A leucine on one of the target's helices sat among side chains from both antibody chains in the starting model, with glutamates and a lysine elsewhere in the site offering charged partners. The target was a bacterial acylphosphatase-like domain-containing protein, and the binder was an Fv. All structures and binding changes here were computed, not measured.

Target sequence: MVKIVGSFEVNDWVHWKKTFDAHSEAREKANIKSIYVGNELENNNKVHIVMETPEVDTMQKFMQEPLNQELIKQSGHKQETTIMVACSD

Starting Fv: VH: EVQLVQSGAEVKKPGASVKVSCKASGYNFTKYDMHWVRQAPGQGLEWIGGIFLATGKAFYRRKFQGRVTMTADTSTSTVYMELSSLRSEDTAVYYCARFSFFNRVLQYWGQGTLVTVSS VL: DVQVTQSPSSLSASVGDRVTITCRSSESIYASNVGNLLSWYLHKPGKAPQLLIYEASKRASGVPDRFSGSGSGTDFTLTISSLQPEDFATYYCQQSYALPFTFGQGTKVEIK

Structure prediction before any mutation:
């Protein structure tokens, strides 16, 4: 398992978080575990995540799946702002 | 147990609208999505669209865009599909079916609602 | 859109026969975190469709083991190893890889 640390902007935190929480079974199927999900205190629409995944490219492949892409687009995730890096335990 | 119970058969004239309901029970309603599929006489299964219940956002097959509306009422655990400007080729059995992102399938189906469009 | 095409459109077979139905998608429907997103349904008039196979090869709960699915990428097969009287029905493949979801045109299996 690897840690994936990322950040991105969203259109609206409340809507994004609701969509993210509803998408949990898709992440479970991919063995993606949420360690931390939150937003910046002074910029509520800047999201930070820490995920645990089986492989370095698991999150990229997950987000690239067409059906997952549809839900991500509806979440208001501004995909061009996405930064994700693999990190040590 | 998961159950999807649909409203009864409808007979409509061309140009009218029909609204079919699908009441869900036995599971956490907003955790899953609802899709709609129809079968016209002598034809195969045709996917119409669905609604992401977490967001309330609907999505439709292009041929139905502009004539179909899918909505949900979470207080009654009911999904609705409304089809307007009905034509004779819209005569079909309409099914609701629950979609799970875990298995990516339409596993649980309603009993079907026959909509007949006749002049 | 991703299209799926079934073959044959219909077939006749006797009880006990091995039956094979093929489904071809217009592009790969493989998702690396899940597998091949192809499902098979059985449908009889007056009844709701019944899920038989999902993820190309996984049997749904309660489905007899005479039903099996195989294939990957774009080419998929449903096999009924020993046809039973209750198996005459129309069979549909369906992709759930991308919206819009699409069904094959159906294969009607008739028992002689």
């Amino acid at each position: 398992m690897v840690k994936i640390v990322g950040s991105f902007e969203v259109n609206d935190w409340v809507h994004w978080k609701k969509t993210f929480d509803a998408h949990s079974e898709a992440r479970e199927k991919a063995n993606i575990k949420s360690i931390y999900v939150g937003n910046e205190l002074e910029n509520n629409n800047k999201v930070h995540i820490v995920m645990e995944t089986p492989e370095v490219d698991t999150m990229q492949k997950f987000m690239q799946e067409p059906l997952n892409q549809e839900l991500i687009k509806q979440s208001g995730h501004k995909q061009e702002t996405t930064i994700m890096v693999a990190c040590s335990d | 147990e998961v159950q999807l119970v649909q409203s009864g058969a409808e007979v409509k004239k061309p140009g009218a609208s029909v609204k079919v309901s699908c009441k869900a029970s036995g599971y956490n309603f907003t955790k899953y999505d609802m899709h709609w599929v129809r079968q016209a006489p002598g034809q195969g299964l045709e996917w119409i669209g669905g609604i992401f219940l977490a967001t309330g956002k609907a999505f439709y097959r292009r041929k139905f865009q502009g004539r179909v509306t899918m909505t949900a009422d979470t207080s009654t655990s009911t999904v609705y599909m409304e089809l307007s400007s009905l034509r004779s080729e819209d005569t079909a059995v309409y099914y609701c079916a629950r979609f799970s992102f875990f298995n990516r399938v339409l596993q649980y189906w309603g009993q079907g609602t026959l909509v007949t469009v006749s002049s | 859109d991703v299209q799926v095409t079934q073959s044959p459109s219909s077939l006749s077979a006797s009880v006990g026969d091995r039956v094979t139905i093929t489904c071809r998608s217009s592009e790969s429907i493989y998702a690396s975190n899940v597998g091949n997103l192809l499902s098979w349904y059985l449908h009889k008039p007056g009844k709701a469709p019944q899920l038989l196979i999902y993820e190309a090869s996984k049997r749904a709960s309660g489905v007899p083991d005479r039903f099996s699915g195989s294939g990957s990428g774009t080419d998929f097969t449903l096999t009924i190893s020993s046809l039973q009287p209750e198996d005459f029905a129309t069979y549909y493949c369906q992709q759930s890889y991308a919206l819009p979801f699409t069904f094959g045109q159906g294969t009607k299996v008739e028992i002689k």

Binder residues carry a VH or VL label, target residues have none, and numbering is sequential along each chain. That leucine, L67, met VH F99, VH F101, VH R104, VL L99 and VL F101. Salt bridges joined E25 to VH K31, E65 to VH R104, and K29 to VL E55. Each variant was made from the baseline, the best design up to that point.

## Variant 1

The VH F52N and VL N33E replacements left predicted affinity about unchanged. In CDR-H2, the phenylalanine had rested against L71 and Q74, whereas asparagine only grazed A22 and L71. In CDR-L1, glutamate kept the A30 contact but lost the hydrogen bond to E65, as expected when an amide donor becomes a carboxylate. Neither lost interaction seemed essential, but the pair was not kept.

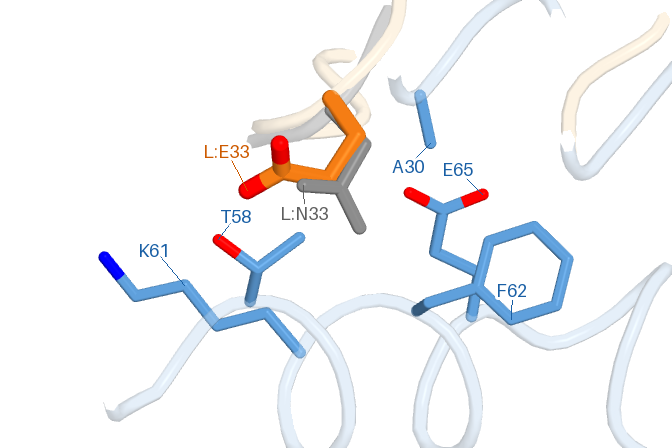
VL N33E near A30, K61, F62 and E65, with the old side chain gray, the new one orange and target residues blue. In every panel, a dashed line is a polar contact in that particular model; some don't hold up in repeat predictions, and the text doesn't count them.

## Variant 2

With VH A54Y and VL A31K, the binder was a far weaker predicted hit than the baseline. VH A54 had brushed K18 and A22, while VL A31 lay against E65. The variant could not be placed reliably, leaving no new contacts to interpret. One or both positions may have favored a small side chain.

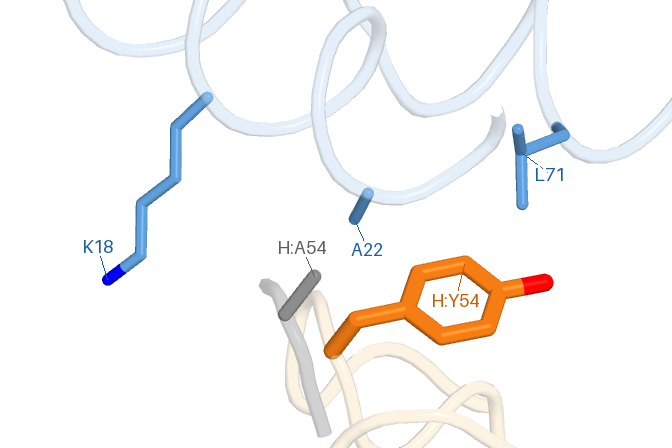
VH A54Y beside K18, A22 and L71.

## Variant 3

For VH T55N with VH F99M, computed affinity came out far behind the baseline. Threonine had touched H15 and T19, but asparagine retained only H15. In CDR-H3, methionine scarcely reached L67, where the ring had packed, and VH F102 also lost E28. Thinner nonpolar packing was a plausible cause, though the two effects could not be separated.

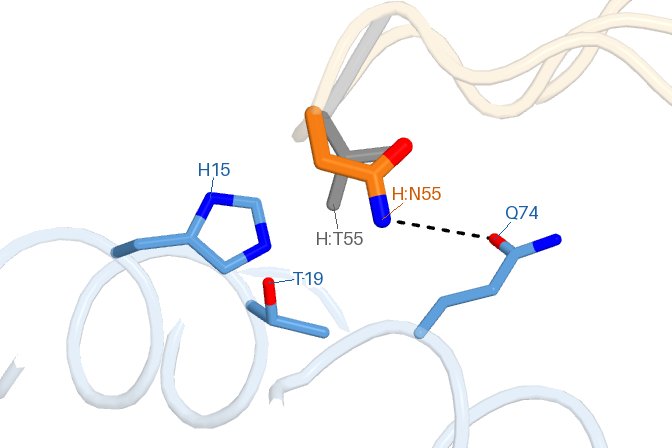
VH T55N with H15, T19 and Q74.

## Variant 4

With VH F99V, VH F101N and VL F101L, engagement with the target likely faded sharply. All three rings had contacted L67, and VH F101 also met H23, A26 and L71. No trustworthy bound arrangement emerged. I suspect that shrinking them together, and making one polar, dismantled the hydrophobic cradle around L67.

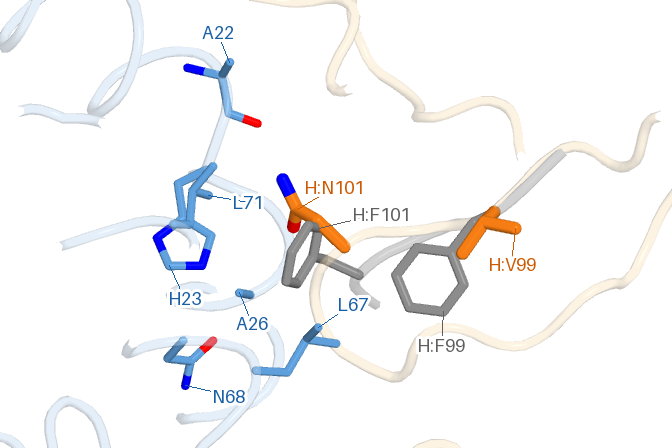
VH F101N and VH F99V, overlaid on the earlier design's pose, near H23, A26, L67 and L71.

## Variant 5

After VH S100L, VL A31R and VL N33L, the Fv was predicted to bind much more loosely. VH L100 lost serine's hydrogen bond to E25. VL L33 gave up the bond to E65 while spreading from A30 to T58, K61 and F62, and VL R31 touched P66 as well as E65.

Elsewhere, VH F52 and VH T55 gained contacts, but VL Y97 and VL A98 left P66, and VH K31 stopped packing against E25. The larger side chains may have shifted the Fv into a poorer fit.

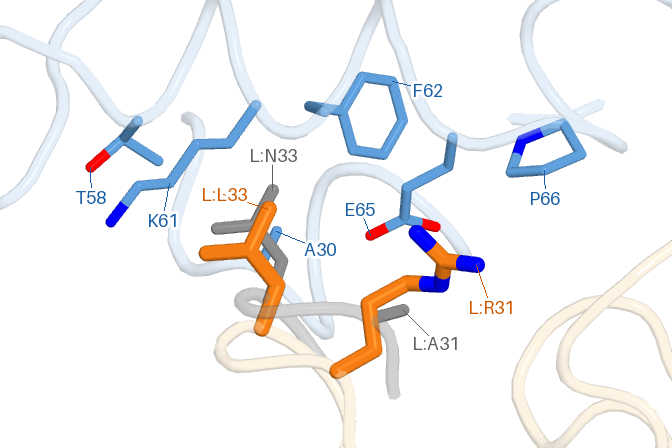
VL N33L and VL A31R among A30, T58, K61, F62, E65 and P66.

## Variant 6

The way I see it, VH T55I with VH F102Y was a gain for predicted binding. Isoleucine kept threonine's contacts with H15 and T19 and added K18, whose long aliphatic stem can suit a nonpolar neighbor. Tyrosine lay against E25, E28 and K29 just as phenylalanine had, but brought a hydroxyl to that charged patch. Either could have helped, despite the loss of the hydrogen bond from VH S100 to E25. Both entered the baseline.

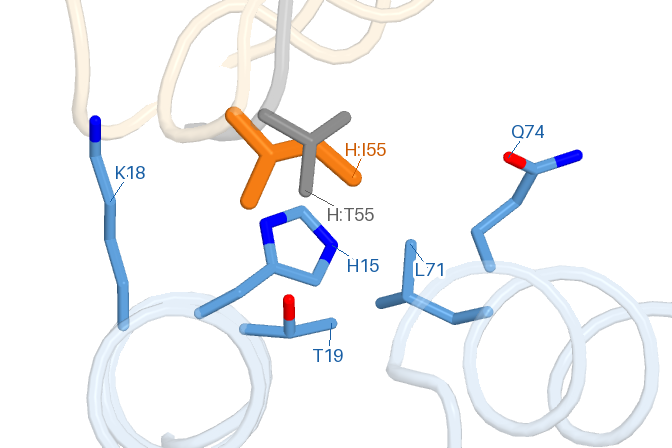
VH T55I alongside H15, K18, T19, L71 and Q74.

## Variant 7

The VH R104Y and VL N33E replacements compromised modelled affinity. Tyrosine preserved the L67 contact but lost arginine's salt bridge to E65 and its hydrogen bond to N68. VL E33 stayed on A30 without bonding to E65, although VL S32 gained a backbone hydrogen bond there. Removing a positive charge while adding a negative one probably suited the area around E65 poorly.

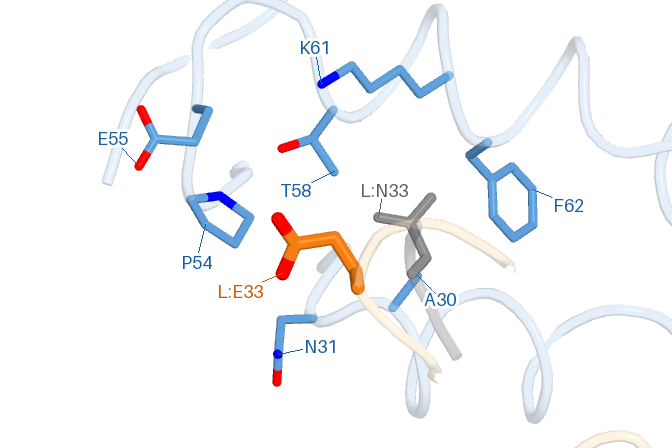
VL N33E with A30, T58, K61 and F62.

## Variant 8

The binder carrying VH F52K, VH Y102N and VL F101I was a weaker computed hit than the baseline. Lysine kept L71 and traded Q74 for a hydrogen bond to H23. Asparagine replaced tyrosine's broad packing with hydrogen bonds to E25, A26 and K29, packing only against E25. VL I101 no longer held L67, and VH F99 lost it too. The new polar bonds apparently did not repay the missing aromatic surface.

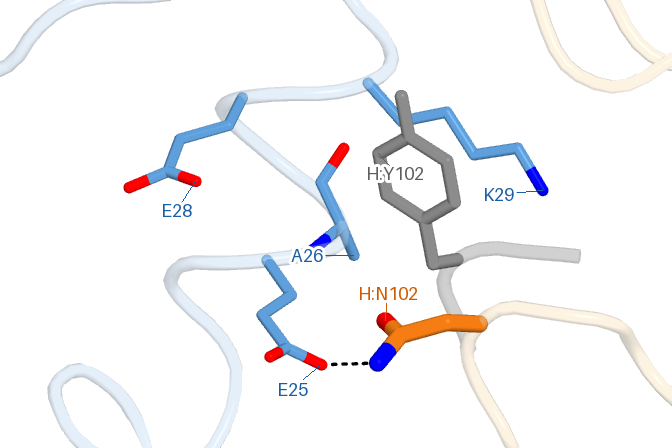
VH Y102N next to E25, A26, E28 and K29.

## Variant 9

Set against the baseline, the predicted affinity of VH Y32E with VL Y97E fell far behind. VH Y32 had only skimmed E25 by this stage, while VL Y97 packed against P66. The variant's placement was too uncertain to read contacts from. Repulsion from E25 and loss of ring packing on proline were both possible explanations.

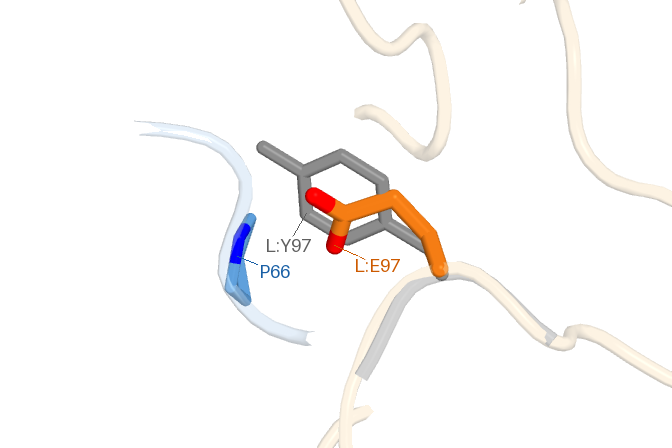
VL Y97E beside P66, with the variant superimposed on the earlier design's pose.

## Variant 10

With VH Y32H, VH F52N and VH K57Y, predicted engagement intensified. Histidine, like tyrosine before it, hardly touched E25. VH N52 exchanged packing on L71 and Q74 for a hydrogen bond to Q74, and VH Y57 settled against that same glutamine, which lysine had only brushed. VH I55 gained Q74 and lost K18, while VH K31 lost its E25 salt bridge.

VH F52N had brought no gain alongside VL N33E, so I suspect the combined fit around Q74 mattered, as a glutamine can both hydrogen-bond and lie against a ring. All three replacements joined the baseline.

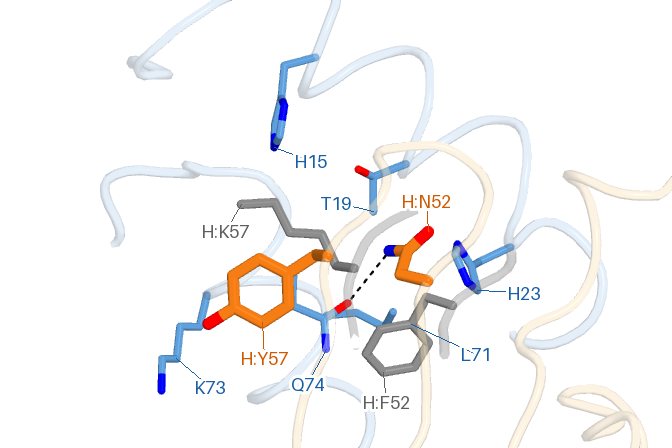
VH F52N and VH K57Y near H15, H23, L71, K73 and Q74.

## Variant 11

After VH R104Y and VH Q107G, the Fv was expected to bind more loosely. Tyrosine packed against L67 in place of arginine's salt bridge to E65. VL A31 and VL N33 also lost E65, though VL S32 gained hydrogen bonds to it. VH position 107 had no stable target contact before or after, but glycine could have made CDR-H3 more flexible, so the tyrosine could not be blamed alone.

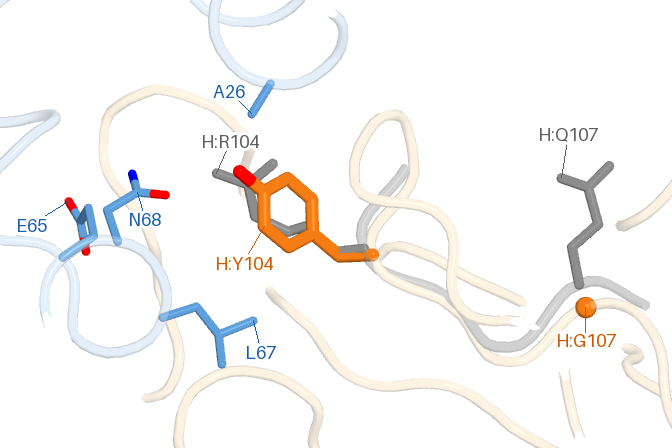
VH R104Y and VH Q107G with A26, E65, L67 and N68.

## Variant 12

To my eye, VH N52S, VH A54R and VH F99L amounted to a large loss for predicted binding. The old residues had bonded to Q74, grazed K18 and A22, and packed against L67, respectively. No dependable complex was obtained for the variant. A bulky cation near K18 or reduced coverage of L67 might have contributed, as might serine's shorter reach.

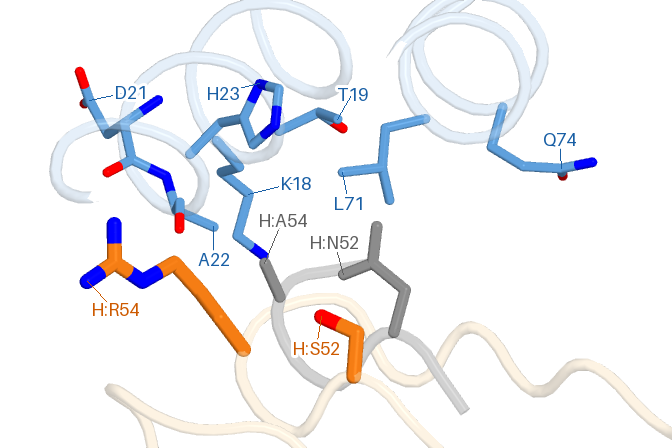
VH A54R and VH N52S near K18, A22, H23, L71 and Q74.

## Variant 13

The VH Y102W, VL N33M and VL Y97A replacements lowered computed affinity. Tryptophan retained E25, E28 and K29. Methionine kept A30, added packing on K61, F62 and E65, and bonded to E65 through its backbone. Alanine, however, only skimmed P66 and L67. Losing the ring on P66 was the most visible cost and may have outweighed the extra contacts.

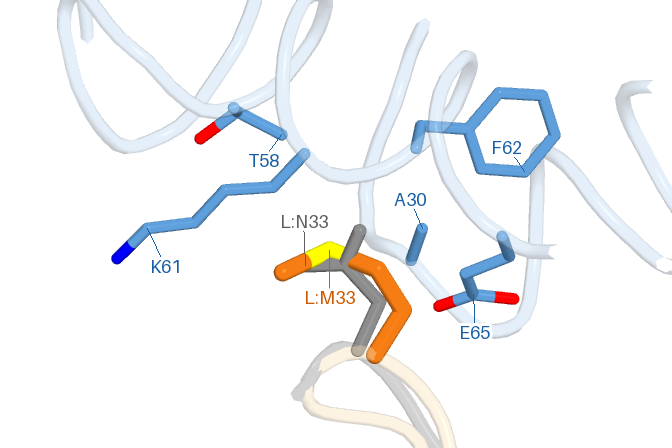
VL N33M among A30, T58, K61, F62 and E65.

## Variant 14

With VH N52R, VH Y57F and VH Y102F, the binder was a much weaker modelled hit than the baseline. Arginine left Q74, bonded to the A22 backbone and lay against L71. VH I55 also lost Q74 while gaining K18 and T19. Both phenylalanines kept their predecessors' packing partners. Disruption around Q74 seemed the likeliest cause, though the missing hydroxyls could also have mattered.

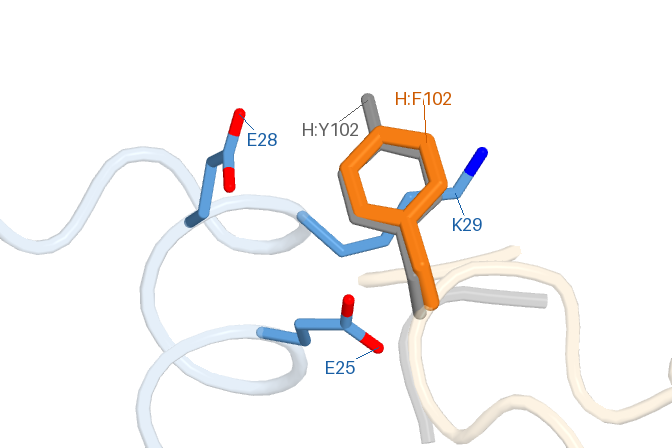
VH Y102F beside E25, E28 and K29.

## Variant 15

For VH R104Y, VL N33V and VL A98K, predicted affinity came out about even with the baseline. Tyrosine again traded the E65 salt bridge for L67 packing. Valine lost the E65 hydrogen bond but added K61 and F62 to A30, lysine stayed on P66, and VL S32 gained a backbone bond to E65. The salt bridge thus appeared replaceable, perhaps through added nonpolar packing. The baseline stayed as it was.

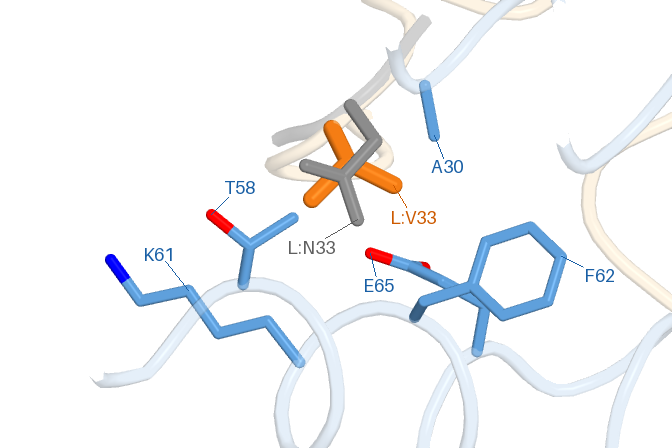
VL N33V with A30, T58, K61, F62 and E65.

## The resulting design

Variant 10 was the best overall, with predicted binding far better than the start. It carried VH Y32H, VH F52N, VH T55I, VH K57Y and VH F102Y, with VL unchanged, and its interface was modelled with confidence.

Final Fv: VH: EVQLVQSGAEVKKPGASVKVSCKASGYNFTKHDMHWVRQAPGQGLEWIGGINLAIGYAFYRRKFQGRVTMTADTSTSTVYMELSSLRSEDTAVYYCARFSFYNRVLQYWGQGTLVTVSS VL: DVQVTQSPSSLSASVGDRVTITCRSSESIYASNVGNLLSWYLHKPGKAPQLLIYEASKRASGVPDRFSGSGSGTDFTLTISSLQPEDFATYYCQQSYALPFTFGQGTKVEIK

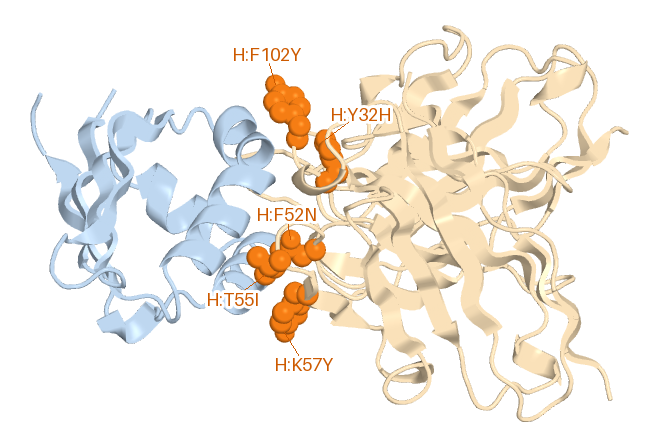
The whole final complex, with the target pale blue, the binder pale orange and side chains that differ from the start as orange spheres.

Because replacements always came in groups, the preferences at single positions remain inferences. The predictions favored an aromatic core: VH F99 and VL F101 on L67, VH F101 on H23, A26 and L71, and VL Y97 on P66. Around Q74 they favored a compact hydrogen-bonding amide at VH 52, a branched nonpolar residue at VH 55 and tyrosine at VH 57. Another tyrosine, at VH 102, suited E25, E28 and K29. VL E55 paired with K29, while VH R104 and VL N33 held E65, although one more hydrophobic combination did about as well.

The predictions disfavored variants that removed the core rings, put bulky residues at VH 54 or VL 31, placed a long cation at VH 52, or added glutamates at VH 32 and VL 97. Extra contacts elsewhere did not rescue variants that gave up those rings on L67 or P66.